Researcher: What is the target, and where does the binder sit?

Modeller: The target is a Variovorax protein annotated as a transporter, and the sequence shown may be only one domain of it. The site combines a helical face, mixing greasy, aromatic and charged side chains, with a neighbouring strand whose backbone is open to hydrogen bonding. The binder is a 92-residue helical miniprotein.

Researcher: These are the two starting sequences.
Target: MNPDIQLRHDVFAQLKWDPAVNGCDVDVCVKDGVVTLRGQVIDEARRAAVERAARRTEGLTMLLNRLIVMPSPQDAPASTPAGAHSS
Starting binder: SEKLEKLAKIFEKIIENDSDEDLEELESAFRDDDEDDDEMNAIFRLFIRAAYAALGDDGETLSSASFEALKRRNSRLLSLFDRLIRRRLKKQ

Structure prediction before any mutation:
Amino acid sequence: MNPDIQLRHDVFAQLKWDPAVNGCDVDVCVKDGVVTLRGQVIDEARRAAVERAARRTEGLTMLLNRLIVMPSPQDAPASTPAGAHSS
Amino acid sequence: SEKLEKLAKIFEKIIENDSDEDLEELESAFRDDDEDDDEMNAIFRLFIRAAYAALGDDGETLSSASFEALKRRNSRLLSLFDRLIRRRLKKQ
């Protein structure tokens, strides 16, 4: 029995359970009891929600959140280029 | 618990044999608007474990491609869970 495989399925189940995050394209990797989340999300709220959903998993001890915030160009509040009004 | 053990056996049967009778039995177990979120979460976890075990997924990473394979083989079960998840969105 490989407990990493079971933990991976459990974490993935939590990510697909939560309607706030189940549409996110998240890869779940588990090795030696360490859960790593990778993928892209549209904002920090989604990134935090994915981690929160993953932490719902029983038996989770170590979580590495490697999700990258990658907002849609049309939906992101664009950072104003710093040079627009700087001194 | 005895309910979760019974449901796990039903999931195994449906995943191995696409049976209308077993799907109807499973759906009747969710007939109420029972909002015990922890119980439904545990049931979904059992489904995911059983479905990926049947696919033979034993790699280090579980990805969207793996989930698409699960969807292709278990579309009726996933439609049921999608309906249950949508019901929870409306129930706030």

Modeller: On the target, the helical part of the site includes Arg8, His9, Asp10, Phe12, Ala13, Lys16 and Trp17, and the strand part runs from Asp25 to Lys31. The binder covers them with its helix 3, the loop after it, and parts of helices 4 and 5. Everything here is computed, structures and outcomes alike: a prediction model's view of the interface, not a laboratory assay, decides whether a replacement counts as helpful or harmful.

Researcher: The first candidate has three replacements in the binder: glutamate 60 to glutamine, arginine 88 to phenylalanine and leucine 89 to glutamine. What did the old residues do?

Modeller: In the loop, Glu60 pairs backbone to backbone with target Val30. In helix 5, Leu89 rests on target Pro19, while Arg88 has no steady contact. The candidate scores far below the template, which stays. The model no longer places the binder with confidence, so there are no new contacts to read. Swapping greasy Leu89 for a polar side chain may hurt, but the three changes can't be separated.

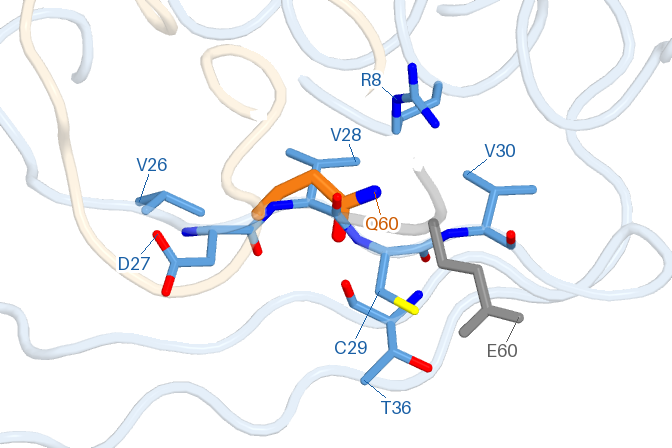
Binder glutamate 60 to glutamine near target Arg8, Val28 and Val30, with the old side chain gray, the new one orange and target residues blue. These views use one predicted model apiece and draw its polar contacts as dashes; the description keeps to bonds found in a majority of the models.

Researcher: Next, two replacements in helix 3: phenylalanine 44 to valine and arginine 49 to glutamine.

Modeller: Phe44 lies against target Ala13, Lys16 and Trp17. Arg49 touches target Gln6 and forms a salt bridge with target Asp10. Together the replacements are predicted to be strongly deleterious, and the template is kept. No reliable docked arrangement remains. One change removes an aromatic ring and the other a positive charge; either loss could matter, and this pair can't say which.

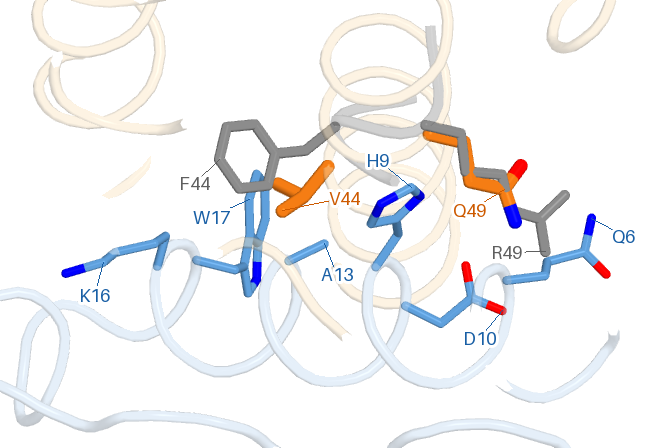
Binder phenylalanine 44 to valine and arginine 49 to glutamine, near target Asp10, Ala13, Lys16 and Trp17.

Researcher: What about alanine 42 to isoleucine, also in helix 3?

Modeller: Ala42 has no steady contact with the target. The replacement is predicted to be neutral, so the template doesn't change. Ile42 makes no steady contact either, which probably explains why so little happens.

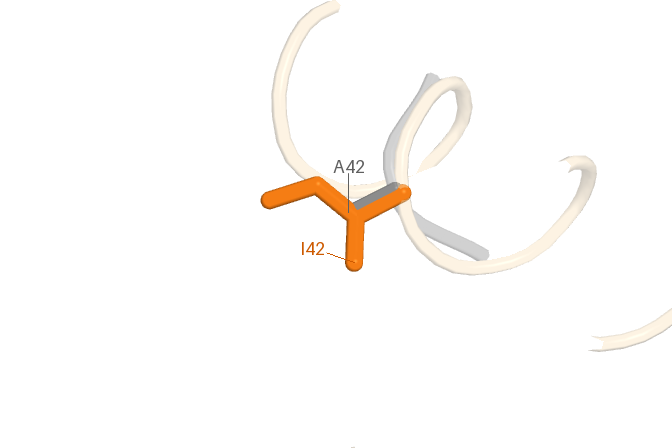
Binder alanine 42 to isoleucine, with no target residue close enough to be drawn.

Researcher: Then aspartate 57 to glutamate, in the loop after helix 3. The charge is the same.

Modeller: Asp57 meets target Arg8 twice, through a backbone hydrogen bond and a salt bridge. Even so, this single replacement scores far below the template and is dropped. The predicted docking falls apart. Since the charge is unchanged, the likely culprit is the longer side chain, which this tight spot may not accommodate.

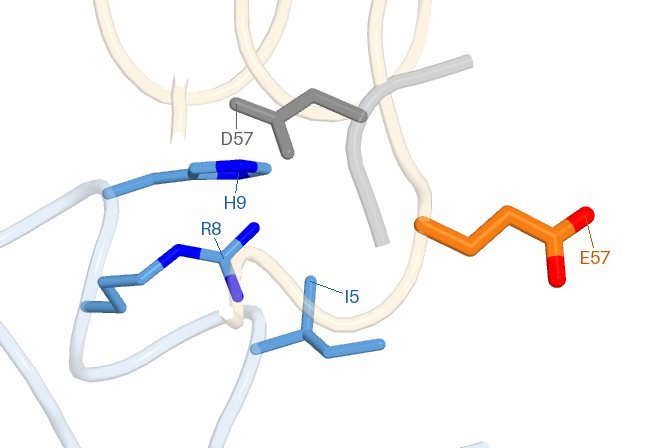
Binder aspartate 57 to glutamate, near target Ile5, Arg8 and His9.

Researcher: Consider three together: phenylalanine 44 to tyrosine, aspartate 57 to leucine and leucine 62 to glycine.

Modeller: Phe44 and Asp57 have the roles already described. Leu62, in the loop, packs against target Arg8, His9 and Phe12, and its backbone pairs with that of target Val28. The outcome is heavily deleterious, and the template stands. With no dependable pose, blame can't be assigned, though the set does remove a negative charge facing Arg8 and a greasy side chain.

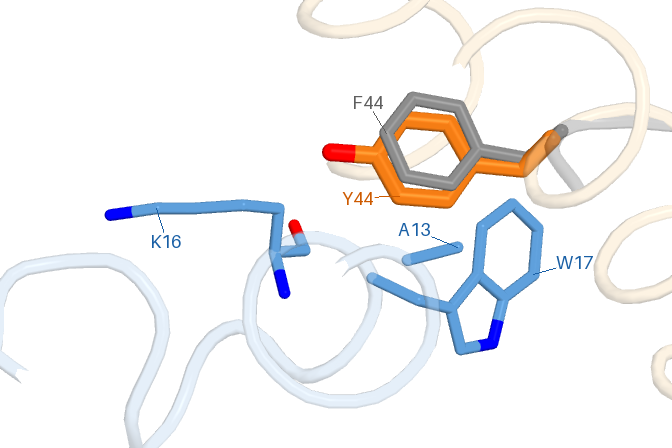
Binder phenylalanine 44 to tyrosine, near target Ala13, Lys16 and Trp17.

Researcher: Now arginine 49 to glutamate, with arginine 88 to isoleucine.

Modeller: Arg49 is the partner of target Asp10; Arg88 has no steady contact. This candidate lands far below the template, which remains in place. The model finds no convincing placement. Glu49 would put a negative charge near Asp10, a plausible source of repulsion, but the change at 88 came along and its share is unknown.

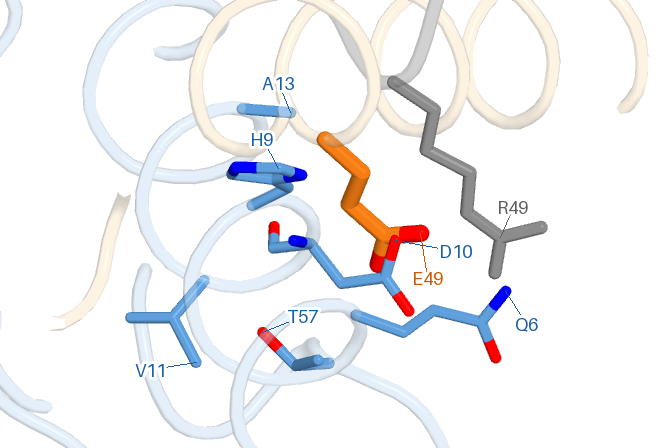
Binder arginine 49 to glutamate, near target Gln6, His9 and Asp10.

Researcher: Asparagine 41 to methionine, in helix 3?

Modeller: Asn41 hydrogen-bonds to target Gln14 and touches target Trp17. The replacement is predicted to be neutral and isn't carried forward. Met41 gives up the hydrogen bond but reaches Ala13, Gln14 and Trp17, and binder Thr61 now touches target Cys29. Greasy contact may simply offset the lost polar one.

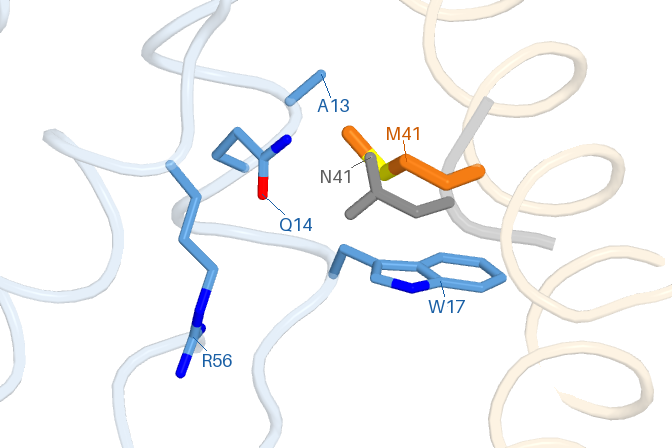
Binder asparagine 41 to methionine, near target Ala13, Gln14, Trp17 and Arg56.

Researcher: Tyrosine 52 to phenylalanine, near the end of helix 3, removes only a hydroxyl.

Modeller: Tyr52 packs on target His9 and Phe12, and its hydroxyl has no listed hydrogen bond to the target. The replacement is predicted to be beneficial, so Phe52 joins the template. It touches the same two residues. A likely reason is that the ring does the work, and the less polar version suits these surroundings better.

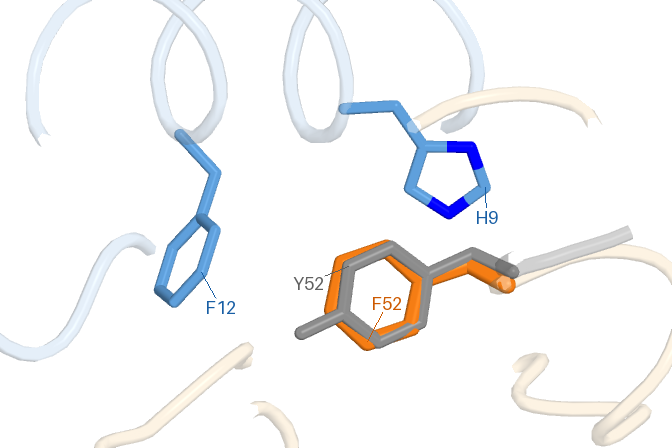
Binder tyrosine 52 to phenylalanine, near target His9 and Phe12.

Researcher: With Phe52 in the template, take alanine 42 to isoleucine again, now with serine 64 to asparagine.

Modeller: Position 42 still has no steady contact, and Ser64, in helix 4, hydrogen-bonds to target Asp25. The pair scores level with the template, which is left as it is. Ile42 again touches nothing steadily, while Asn64 stays against Asp25 without a listed hydrogen bond. Both 64 side chains are small and polar, which may be why the difference is so small.

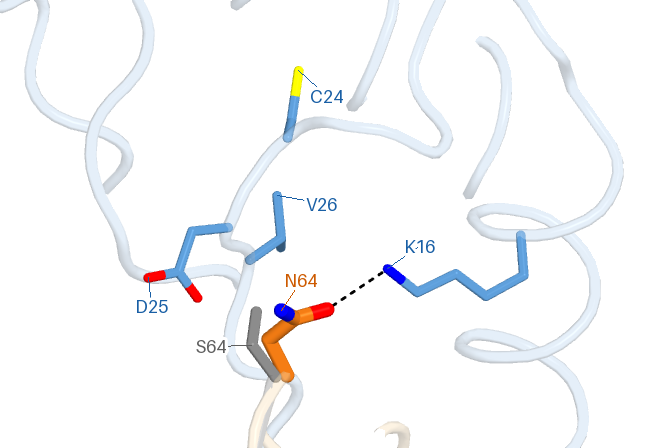
Binder serine 64 to asparagine, near target Lys16, Cys24, Asp25 and Val26.

Researcher: Arginine 49 to leucine, this time alone?

Modeller: Arg49 still has its contact with target Gln6 and its salt bridge with target Asp10. The replacement is predicted to be deleterious, though less severely than the earlier pairs that included position 49, and the template keeps its arginine. Leu49 packs on His9 instead. An uncharged side chain can't replace the salt bridge, which probably accounts for the drop.

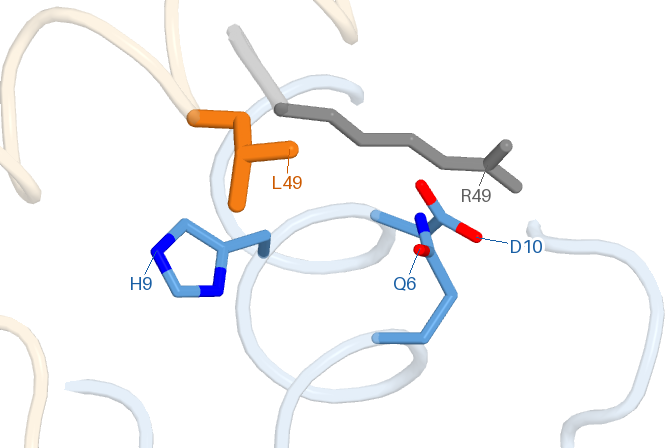
Binder arginine 49 to leucine, near target Gln6, His9 and Asp10.

Researcher: Lysine 91 to arginine, near the end of helix 5?

Modeller: Lys91 has no steady target contact. Predicted effect: neutral, with no update to the template. Arg91 carries the same charge and also makes no steady contact, so there is little reason to expect a shift.

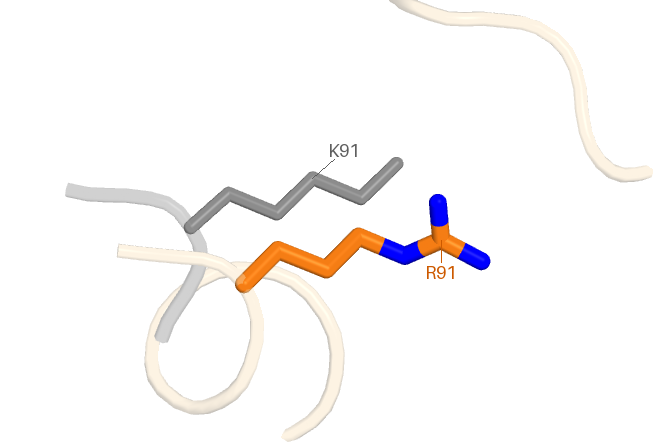
Binder lysine 91 to arginine, with no target residue close enough to be drawn.

Researcher: Another triple: phenylalanine 44 to tyrosine, phenylalanine 52 to serine and leucine 62 to tryptophan.

Modeller: All three old residues are greasy contacts: Phe44 on target Ala13, Lys16 and Trp17, Phe52 on His9 and Phe12, and Leu62 on Arg8, His9 and Phe12. The candidate is predicted to be severely deleterious and is set aside. No trustworthy pose survives. Losing the ring at 52 and adding bulk at 62 are both reasonable suspects, but the triple doesn't separate them.

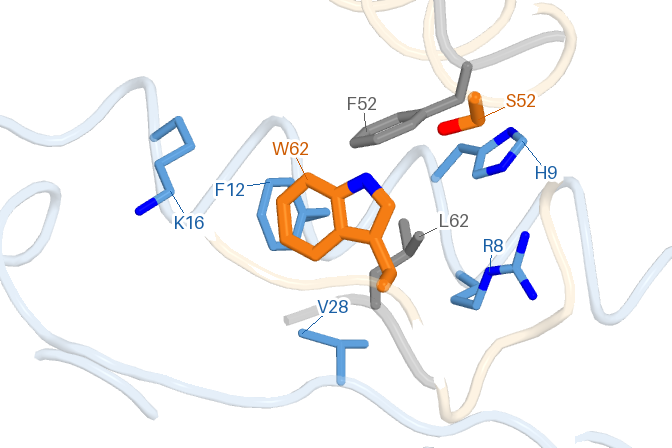
Binder leucine 62 to tryptophan and phenylalanine 52 to serine, near target Arg8, His9, Phe12 and Val28.

Researcher: Phenylalanine 44 to leucine, aspartate 57 to leucine and leucine 89 to alanine?

Modeller: Phe44 holds its usual place, and Leu89 packs on target Pro19. In the current template Asp57 only grazes target Arg8 and His9. The three together fall far below the template, so none is kept. The docked pose is lost once more. Each replacement trims or alters a contact, and this candidate alone can't rank them.

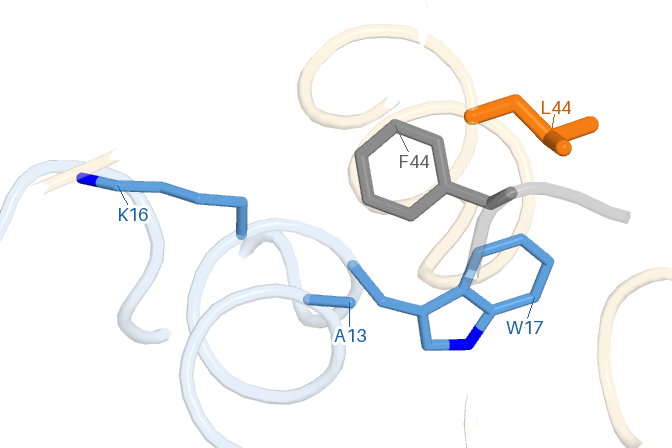
Binder phenylalanine 44 to leucine, near target Ala13, Lys16 and Trp17.

Researcher: Leucine 62 to isoleucine keeps the size and the greasy character.

Modeller: Leu62 packs on target Arg8, His9 and Phe12 and pairs by backbone with Val28. The swap makes no real difference in the predictions, and the template keeps leucine. Ile62 repeats all of those contacts, although the Ser64 hydrogen bond to Asp25 disappears. Similar size and polarity probably explain the tie.

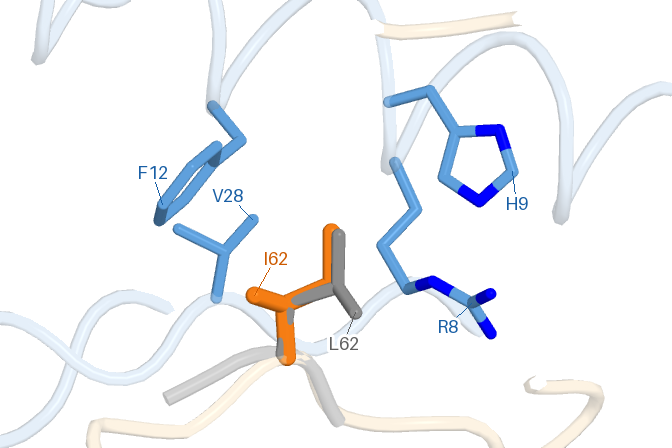
Binder leucine 62 to isoleucine, near target Arg8, His9, Phe12 and Val28.

Researcher: Three more: arginine 45 to lysine, aspartate 58 to glutamate and leucine 89 to valine.

Modeller: Arg45, in helix 3, touches target Asp10; Asp58, in the loop, just brushes Arg8; Leu89 sits on Pro19. The set is predicted to be neutral, so the template carries on unaltered. Lys45 still touches Asp10, and Glu58 lightly meets Ile5 and Arg8. Val89 loses Pro19, while binder Asp37 gains a salt bridge with target Arg56. Two replacements preserve charge, which fits a small net effect.

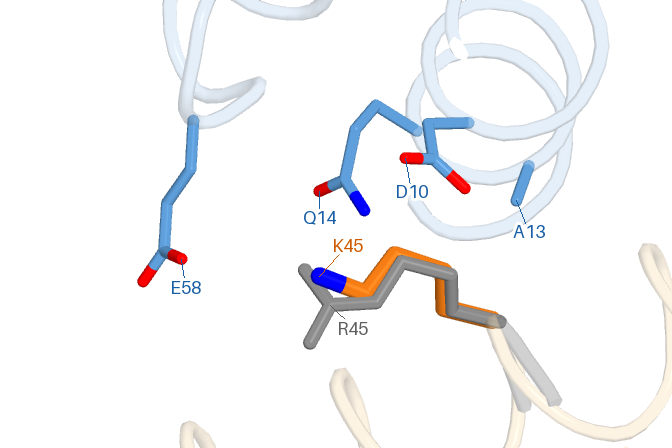
Binder arginine 45 to lysine, near target Asp10, Ala13, Gln14 and Glu58.

Researcher: Glycine 59 to arginine, in the loop?

Modeller: Gly59 offers its backbone for a hydrogen bond to target Arg8. The replacement is strongly deleterious by prediction, and glycine stays. The model can't settle on a pose. Arginine brings both bulk and a positive charge close to Arg8, and either could be the problem.

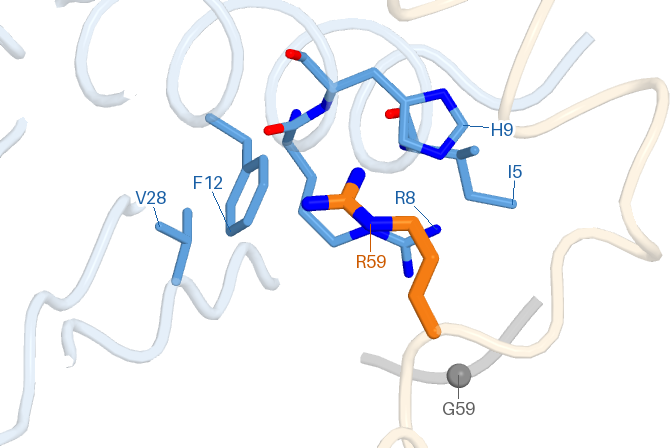
Binder glycine 59 to arginine, near target Arg8, His9, Phe12 and Val28.

Researcher: Phenylalanine 44 to leucine by itself?

Modeller: Phe44 packs on target Ala13, Lys16 and Trp17. Alone, the replacement still scores far below the template, which retains phenylalanine. Confidence in the docking is gone. Leucine is greasy but smaller and not aromatic, so this spot appears to need the ring.

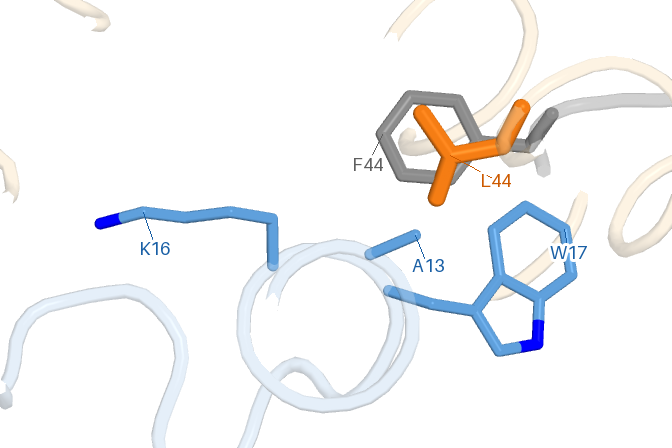
Binder phenylalanine 44 to leucine as a single replacement, near target Ala13, Lys16 and Trp17.

Researcher: Serine 64 to asparagine returns, paired with isoleucine 85 to glutamine in helix 5.

Modeller: Ser64 hydrogen-bonds to target Asp25, and Ile85 packs on target Trp17. The pair is predicted to be beneficial, and both replacements enter the template. Asn64 packs on Asp25 and Gln85 stays on Trp17. Binder Asp37 gains a salt bridge with target Arg56, Asn41 also reaches Arg56, and Leu89 lets go of Pro19. Asn64 was neutral beside Ile42 earlier, which hints that Gln85 matters, but no candidate tests it alone.

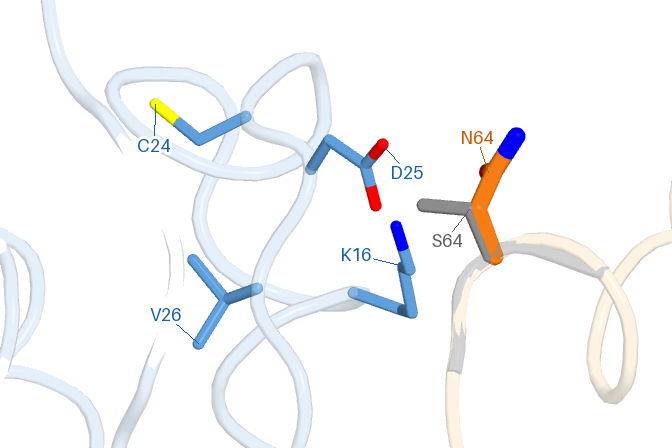
Binder serine 64 to asparagine, near target Lys16, Cys24, Asp25 and Val26.

Researcher: On that template, three in helix 3: asparagine 41 to arginine, arginine 45 to alanine and isoleucine 48 to valine.

Modeller: Asn41 hydrogen-bonds to target Gln14 and touches Trp17 and Arg56; Arg45 packs on Asp10; Ile48 packs on His9 and Ala13. The trio scores above the template, and all three are adopted. Arg41 packs on Gln14, Trp17 and Arg56, despite the like charge of Arg56. Ala45 makes only slight contact, and Val48 keeps both of its partners. Elsewhere, Asn64 hydrogen-bonds to Asp25, Phe81 meets Trp17 and Leu89 regains Pro19, while Asp37 and Asp38 lose salt bridges with Arg56. The contacts don't show which replacement drives the gain.

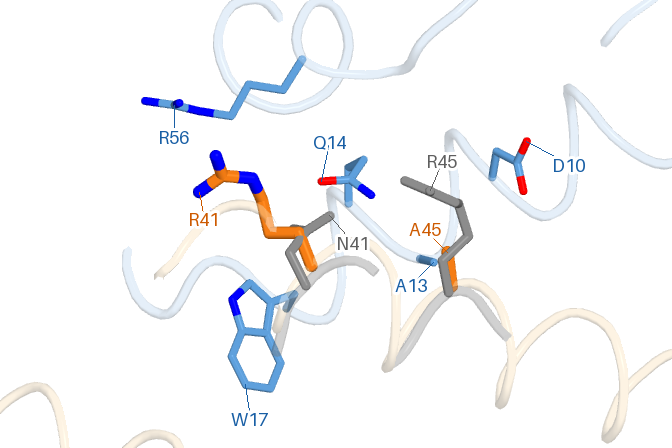
Binder asparagine 41 to arginine and arginine 45 to alanine, near target Asp10, Gln14, Trp17 and Arg56.

Researcher: So which design finishes as the best?

Modeller: This last one. It carries Arg41, Ala45, Val48, Phe52, Asn64 and Gln85, is predicted to be far better than the start, and has a confidently modelled interface.
Final binder: SEKLEKLAKIFEKIIENDSDEDLEELESAFRDDDEDDDEMRAIFALFVRAAFAALGDDGETLSNASFEALKRRNSRLLSLFDRLQRRRLKKQ

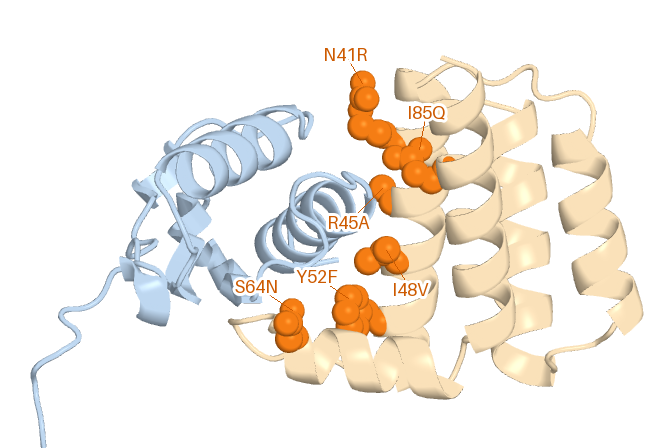
The whole final complex, with the target pale blue, the binder pale orange and the side chains that differ from the start shown as orange spheres.

Researcher: What does this target want from a binder?

Modeller: The predictions favor an aromatic, greasy core on helix 3. Position 44 should stay phenylalanine, since leucine alone is enough to lose the pose, and position 52 prefers phenylalanine to tyrosine. Position 48 can be isoleucine or valine, both of which cover His9 and Ala13. Position 49 wants arginine opposite Asp10: leucine alone is worse, and the glutamine and glutamate versions also failed, though in company.

In the loop, keep aspartate at 57 and glycine at 59; a slightly longer acid or a bulky, charged side chain is predicted to be very costly. Position 62 wants a mid-sized greasy residue, leucine or isoleucine, whose backbone pairs with Val28. Glycine and tryptophan there appeared only in failed groups, so the case against them is weaker. The backbone at 60 pairs with Val30, but its side chain remains untested alone.

Around the edges, a small polar residue at 64 suits Asp25, and glutamine at 85 suits Trp17, where the final model also shows its side chain hydrogen-bonding to the Trp17 backbone. Arginine at 41 and alanine at 45 are supported only as part of a group. Leucine at 89 can cover Pro19, though that contact comes and goes. Positions 42 and 91 make no steady contact, and the changes tried there barely register, so effort is better spent on the core and the loop.